User: How does a minibinder grip a site made largely of loops, where greasy side chains lie among charged ones? The target is a bacterial Trm112 family protein.

Target sequence: MALDKDLLAILCCPETKQPVSLAEEGLILRVNEAIGRGGLQNRGKHGVTQRVEGGLVRADEKIFYPIRENIPVMLIEEGIPLEQIG

Starting binder: SIERAFKELERKLLAGEKEVRIEVTLSKEKGVKAILEGEKKSKNEFSLDFIFYLRGGPQAAIDFNVSKSELKRGLELGRMLAEMIKKLYQ

Here is the predicted structure of the unmutated complex.
């Protein structure tokens, strides 16, 4: 089930309080391509090896938070710096 | 309970309390909790700030302003997120 649109509109990054938005299909594809190439790291300094089905993008477009089981959980260490994707 | 916590926040804000903070445990076993904060900004304006934690680290947040007529809906959105997170960590 997709996230409730009213809820999505008020969600924010628990670190910075910036709004977040759903990642578009093109970005998800690019993230997954980077995962496949290897070398992609999250902020916890762990390699990201599991493909993502969706994610949340922080308003400054610097961090991607993977969505798991359609629940908007944004663990700081699991955030993926998008500068790696270029 | 999650419902009781959100009803209590509503009650206190409508009763005129300037700042309200309620902590609610979502899962004692998994260390999941929420801090619900509300502030009465004026007669007809409230600020709501809900932060959800896993073992002390933040994992989701809601921060927004609502009018008095929107207060019940805003609290319902926070309750929905709390229930989703509780279910995830059952």
């Amino acid at each position: 089930m997709a996230l409730d649109k009213d809820l999505l509109a008020i969600l924010c990054c628990p670190e910075t309080k910036q709004p977040v938005s759903l990642a578009e299909e093109g970005l998800i594809l690019r993230v997954n391509e980077a995962i496949g190439r290897g070398g992609l790291q999250n902020r916890g300094k762990h390699g990201v090896t599991q493909r993502v089905e969706g994610g949340l993008v922080r308003a400054d477009e610097k961090i991607f938070y993977p969505i798991r089981e359609n629940i908007p959980v944004m663990l700081i260490e699991e955030g993926i710096p998008l500068e790696q994707i270029g | 309970s999650i419902e009781r916590a959100f009803k209590e926040l509503e009650r206190k804000l409508l009763a005129g309390e300037k700042e309200v903070r309620i902590e609610v445990t979502l899962s004692k076993e998994k260390g999941v909790k929420a801090i619900l904060e509300g502030e009465k900004k004026s007669k007809n304006e409230f600020s709501l700030d809900f932060i959800f934690y896993l073992r002390g680290g933040p994992q989701a947040a809601i921060d927004f302003n609502v009018s008095k007529s929107e207060l019940k809906r805003g609290l319902e959105l926070g309750r929905m997120l709390a229930e989703m997170i509780k279910k995830l960590y059952q």

Model: It has to cover the nonpolar surface while giving nearby polar groups partners. In the starting model, binder strand 4 hydrogen-bonds to the backbone of target Cys12 and Met74, helix 2 covers target Leu7, Ile10, Ile71 and Pro72, and salt bridges reach target Asp6 and Lys17. Every structure and effect on binding described here comes from computation, not experiment.

User: Does p.Tyr89Ile leave the target bound more firmly than the starting binder does?

Model: No, less firmly, by prediction. Tyr89, on binder helix 2, only grazes target Val73, and isoleucine makes no lasting contact. Although binder Arg73 gains packing against target Asp6, the ring may contribute more than its light touch suggests. The start remains the working design.

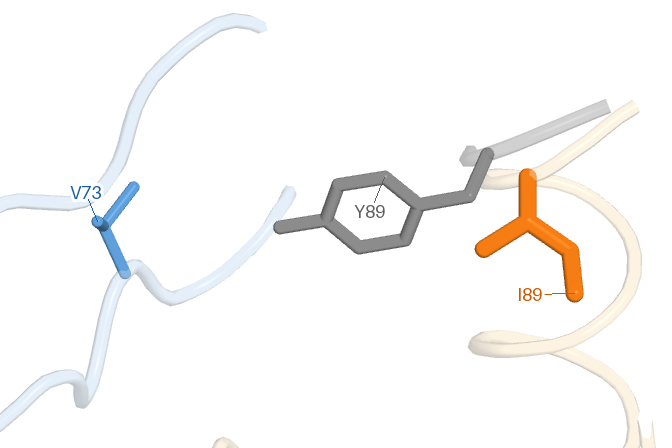
The p.Tyr89Ile site, with the old side chain gray, the new one orange and target Val73 blue. Dashes in these pictures mark polar contacts in a single prediction; the text follows the consensus of the predictions, so the two can differ.

User: Before I order p.Phe46Tyr, does it hurt binding?

Model: No, it is predicted to be essentially neutral. Neither ring, on binder strand 3, keeps contact with the target, so the added hydroxyl has no evident partner there. Binder Met84 trades target Ile71 for Leu7, and the working design keeps phenylalanine.

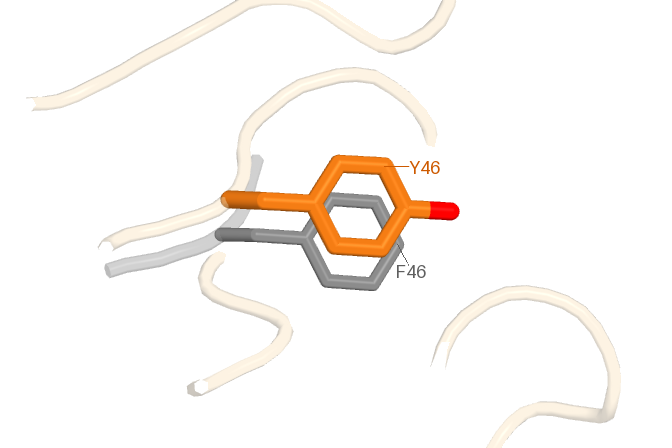
The p.Phe46Tyr site, with no target residue near enough to draw.

User: Given p.Met84Asn, would the binder hold on more firmly?

Model: No, far less firmly in the model. Met84, on binder helix 2, rests against target Ile71 and Pro72. The mutant cannot be placed reliably, but a short, polar amide is probably a poor cover for that greasy loop. Methionine stays.

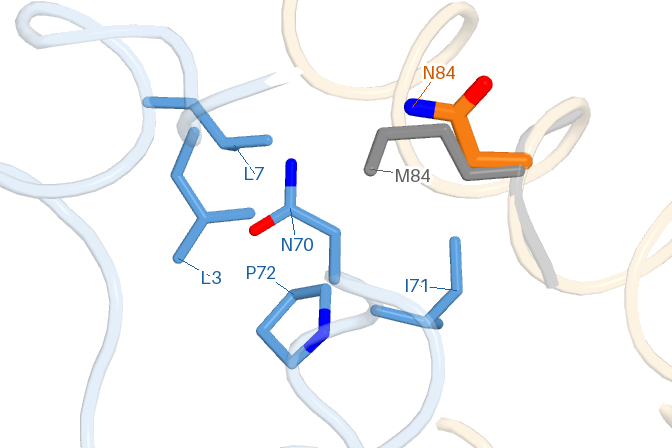
The p.Met84Asn mutant laid onto the earlier pose, near target Leu7, Ile71 and Pro72.

User: Is the p.Asp63Glu mutant expected to bind less well than the working design?

Model: Yes, weaker binding is predicted. Asp63, on binder strand 4, forms a salt bridge with target Lys17. Glutamate keeps the charge, so its extra length may be the trouble, though the mutant's pose is too uncertain to tell. Aspartate is retained.

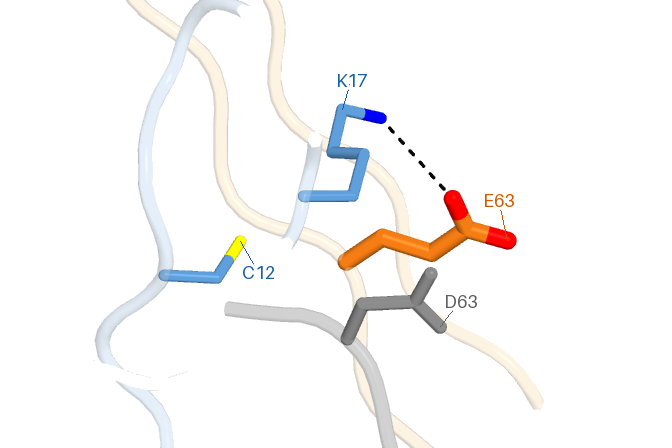
The p.Asp63Glu substitution beside target Cys12 and Lys17.

User: If the binder carried p.Pro58Gln, would binding get stronger?

Model: No, it is predicted to weaken sharply. Pro58, on binder strand 4, nestles against target Pro14 and Ile76. No dependable pose emerges with glutamine, which plausibly sacrifices both the ring's compact nonpolar surface and its restraint on the backbone. Proline stays.

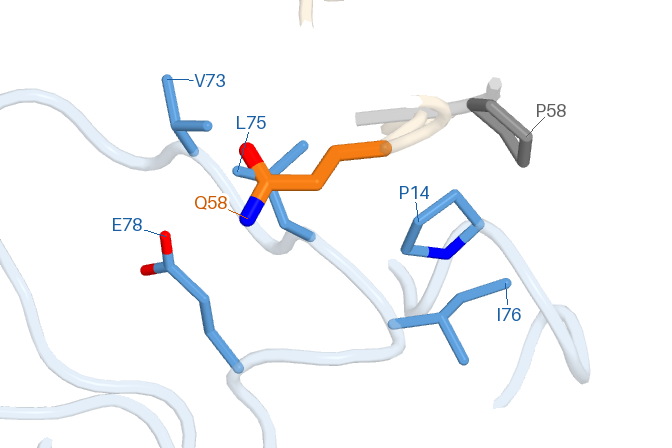
The p.Pro58Gln mutant laid onto the earlier pose, near target Pro14, Leu75 and Ile76.

User: I'm curious whether p.Leu88Lys leaves the target more firmly bound.

Model: Yes, more firmly, according to the prediction. Leu88, on binder helix 2, touches target Ile71. Lysine keeps that contact, reaches target Val73 and forms a salt bridge with target Glu69, while binder Ile51 settles against target Lys17. A long hydrocarbon stem with a charged tip seems to suit this border between greasy and polar surface. The working design takes Lys88.

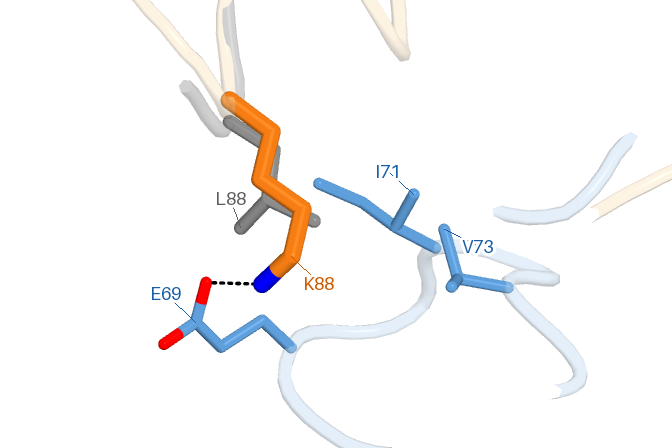
The p.Leu88Lys substitution with target Glu69, Ile71 and Val73.

User: Before p.Gly74Thr goes on the order sheet, does it hurt binding?

Model: Yes, predicted binding suffers badly. Gly74, on binder helix 2, has no stable target contact, and the mutant's placement is unreliable, so contacts do not explain the loss. A branched side chain might crowd the binder's own fold or nearby target Ile10. Glycine is kept.

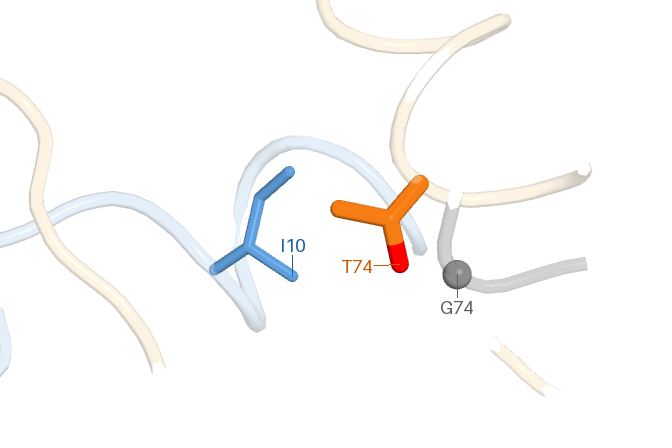
The p.Gly74Thr substitution near target Ile10.

User: With p.Gln59Met, would the binder hold the target more firmly?

Model: Yes, far more firmly in the model. On binder strand 4, both residues lie against target Val73 and share a backbone hydrogen bond with target Met74. Elsewhere, binder Leu54 gains contact with target Leu75, and binder Ala61 leaves target Lys17. With the local partners unchanged, the likely explanation is that methionine matches nonpolar surroundings better than an amide. Met59 joins the working design.

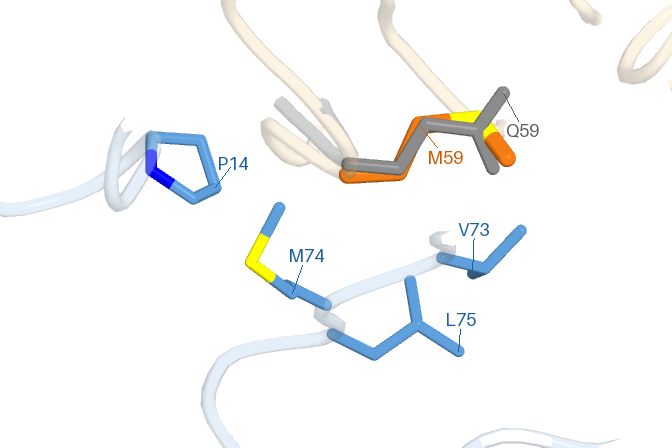
The p.Gln59Met substitution among target Pro14, Val73, Met74 and Leu75.

User: Would the p.Tyr89Lys mutant be predicted to bind less well than the working design?

Model: Yes, much weaker binding is expected. The light contact with target Val73 disappears and the pose shifts. Binder Ala61 gains backbone hydrogen bonds to target Pro72 and Met74, but binder Pro58 slides from target Pro14 to Leu75, and binder Ile51 and Leu54 lose their packing. Since isoleucine also fares worse, tyrosine may help seat the binder indirectly. It stays.

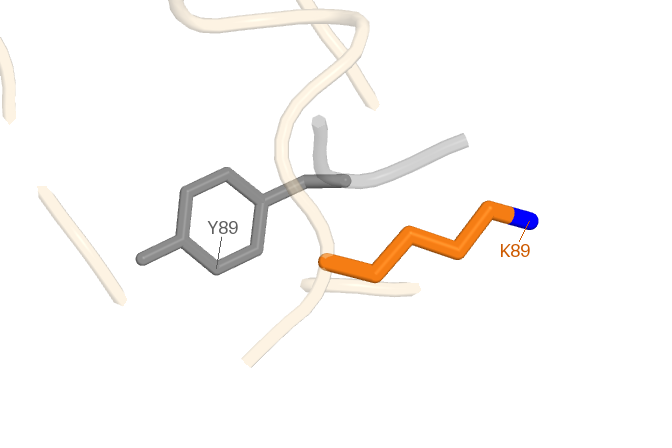
The p.Tyr89Lys site with the old binder laid onto the new pose and no target residue close enough to draw.

User: Would binding get stronger if the binder carried p.Leu81Phe?

Model: No, computed binding stays about the same. Leu81, on binder helix 2, meets target Leu7 and Pro72, and phenylalanine adds target Leu11. However, binder Arg73 and Met80 lose target Asp4, and binder Leu77 loses target Leu7. The gains and losses may cancel, and leucine remains.

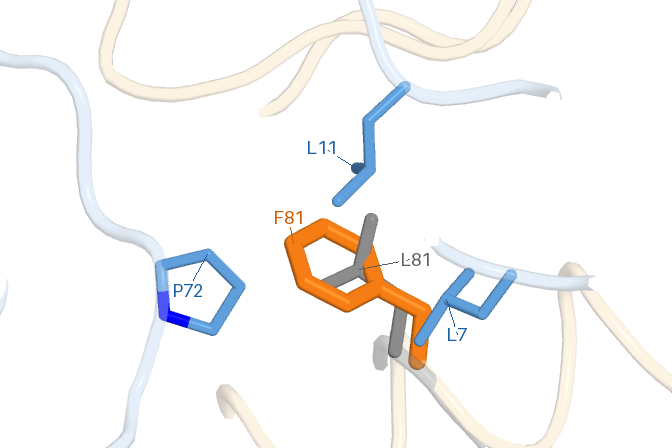
The p.Leu81Phe substitution with target Leu7, Leu11 and Pro72.

User: Does p.Ile51Asn leave the target bound more firmly than the working design does?

Model: Yes, firmer binding is predicted. Ile51, on binder strand 3, leans on target Lys17, whereas asparagine hydrogen-bonds to it, probably a better match for a charged amine. Binder Pro58 also gains contact with target Ile76, although binder Asp63 loses its salt bridge to that lysine. Asn51 is carried forward.

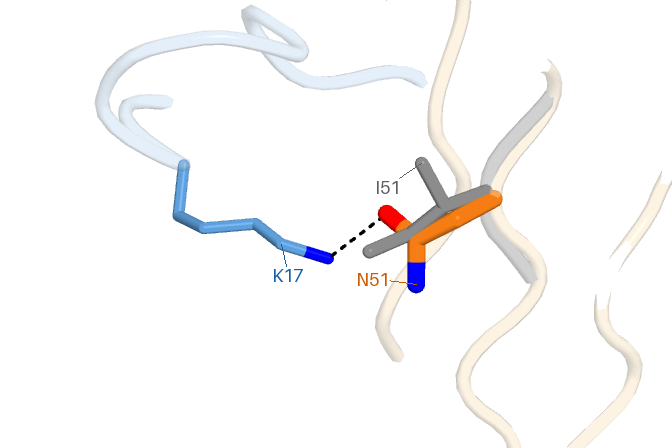
The p.Ile51Asn substitution beside target Lys17.

User: Before I order p.Leu54Ile, tell me: does binding suffer?

Model: No, the modelled effect is essentially neutral. Leu54, on binder strand 3, sits against target Leu75, which isoleucine only brushes. This contact apparently tolerates some loosening. The working design keeps leucine.

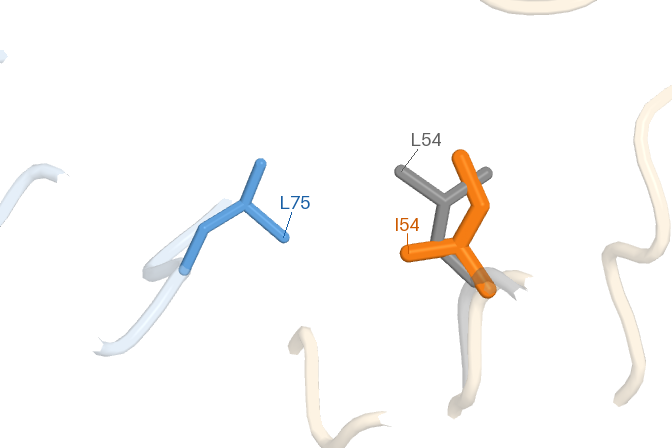
The p.Leu54Ile substitution beside target Leu75.

User: Would p.Val24Ile give the binder a firmer hold?

Model: No, the predicted hold is about as firm as before. Neither residue, on binder strand 1, steadily touches the target, and the fold presumably accommodates the extra carbon. Valine stays.

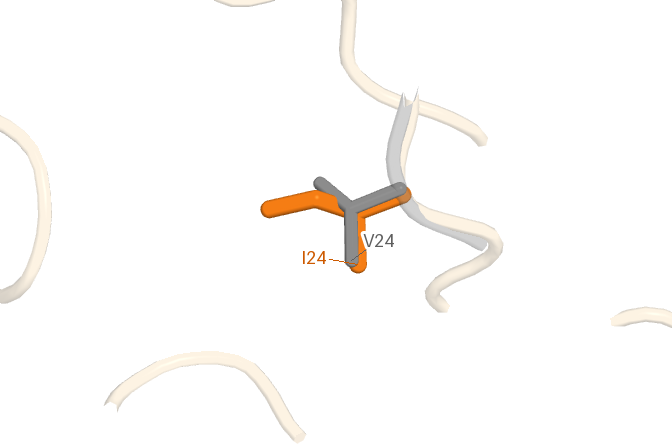
The p.Val24Ile site, with no target residue within drawing range.

User: Is weaker binding predicted for p.Lys88Arg?

Model: No, comparable binding is expected. In the current working design, Lys88 lies against target Ile71 and Val73, without the earlier salt bridge. Arginine keeps the Ile71 contact and exchanges Val73 for a hydrogen bond to the backbone of target Arg68. Either long, positive side chain seems to serve, and lysine is retained.

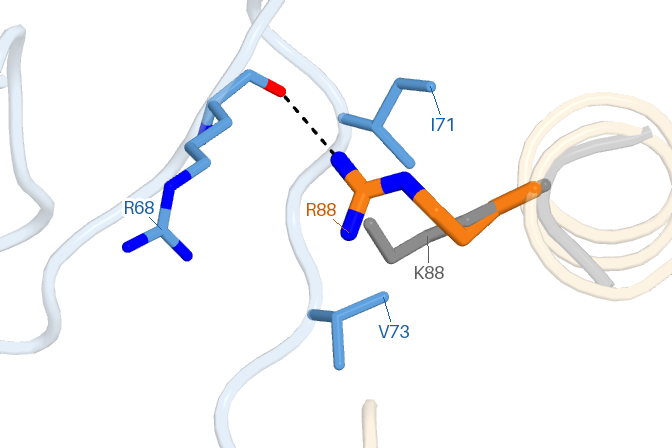
The p.Lys88Arg substitution with target Arg68, Ile71 and Val73.

User: If the binder carried p.Ile62Glu, would binding strengthen?

Model: No, it is predicted to stay about the same. Ile62, on binder strand 4, contacts target Leu7 and Ile10, while glutamate retains only Ile10. Binder Leu81 also loses target Leu7, but binder Asp63 gains a backbone hydrogen bond to target Ile10, which may compensate. Isoleucine remains.

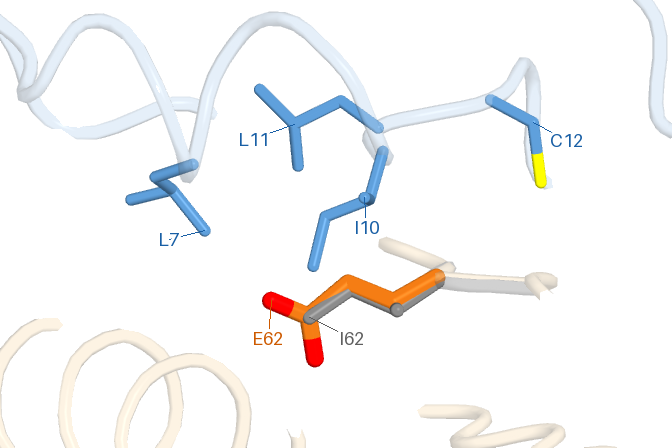
The p.Ile62Glu substitution among target Leu7, Ile10, Leu11 and Cys12.

User: I'm curious whether the target is held more firmly with p.Leu81Lys.

Model: No, far less firmly, by prediction. Binder Leu81 occupies a greasy patch by target Leu7 and Pro72, and the mutant has no trustworthy pose. Since the bulkier phenylalanine is tolerated, burying a charge is a likelier problem than size. Leucine is kept.

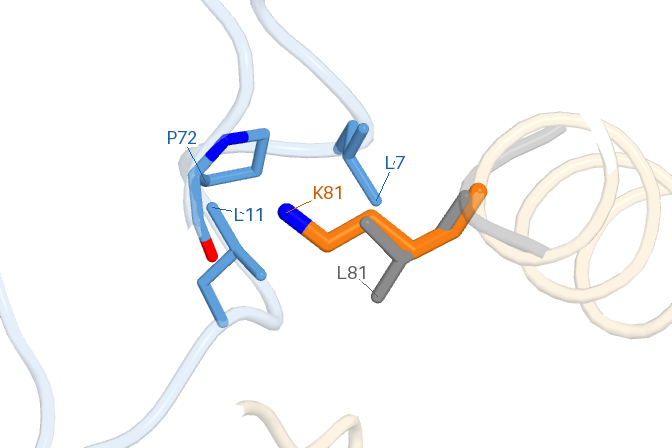
The p.Leu81Lys mutant laid onto the earlier pose, near target Leu7, Leu11 and Pro72.

User: Before I put p.Asp63Arg on the order sheet, does it hurt binding?

Model: Yes, modelled binding suffers greatly. Binder Asp63 now only skims target Ile10 and Cys12. Arginine presses against target Lys17, bringing two positive charges together, and binder Asp49 loses its salt bridge to that lysine. Repulsion probably contributes, and the glutamate mutant suggests that extra length is unwelcome too. Aspartate stays.

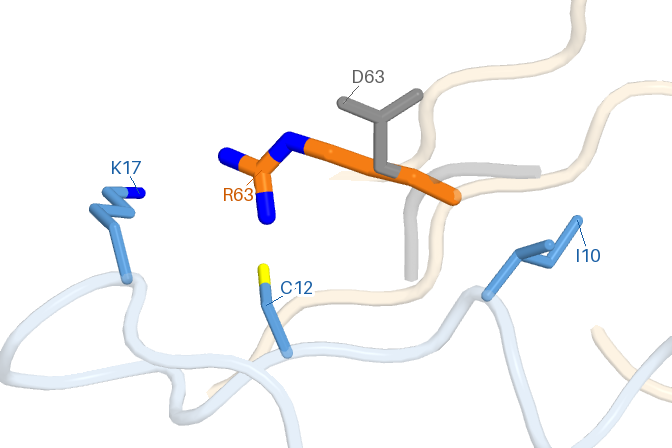
The p.Asp63Arg site with the old binder laid onto the new pose, showing target Ile10, Cys12 and Lys17.

User: Which design ranks best overall?

Model: The one combining p.Ile51Asn, p.Gln59Met and p.Leu88Lys. It is predicted to bind far better than the start, with a confidently modelled interface.

Its sequence: SIERAFKELERKLLAGEKEVRIEVTLSKEKGVKAILEGEKKSKNEFSLDFNFYLRGGPMAAIDFNVSKSELKRGLELGRMLAEMIKKKYQ

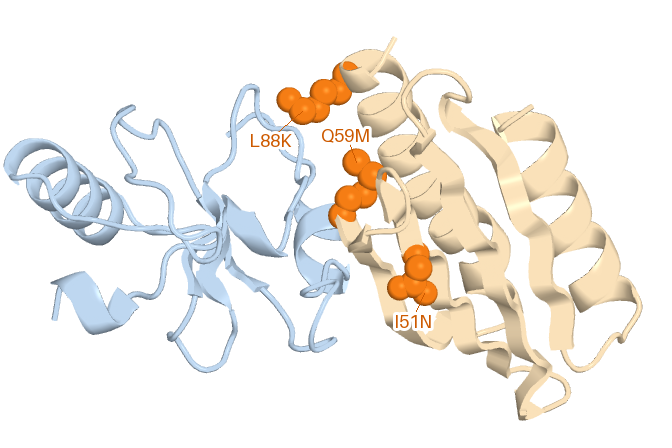
The whole complex, with the target pale blue, the binder pale orange and the side chains that differ from the start as orange spheres.

User: What does this target want from a binder?

Model: The predictions favor a nonpolar center anchored by backbone hydrogen bonds, from binder Met59 and Ala61 to target Met74 and Cys12. On that binder strand, they prefer proline at 58 and methionine over glutamine at 59. On binder helix 2, Leu77, leucine or phenylalanine at 81, and Met84 cover target Leu7, Ile10, Ile71 and Pro72.

At the rim, they favor complementary polar groups: binder Asp49 and Asn51 for target Lys17, and binder Arg73 for target Asp4 and Asp6, although binder positions 49, 61, 73 and 77 are not varied here. Binder position 88 suits lysine or arginine, long enough to lie along target Ile71.

The predictions argue against giving the binder a charge at 81, a short polar residue at 84, or a longer side chain at 63, especially a positive one. They also favor keeping binder Gly74 and Tyr89, even though neither makes much direct contact with the target.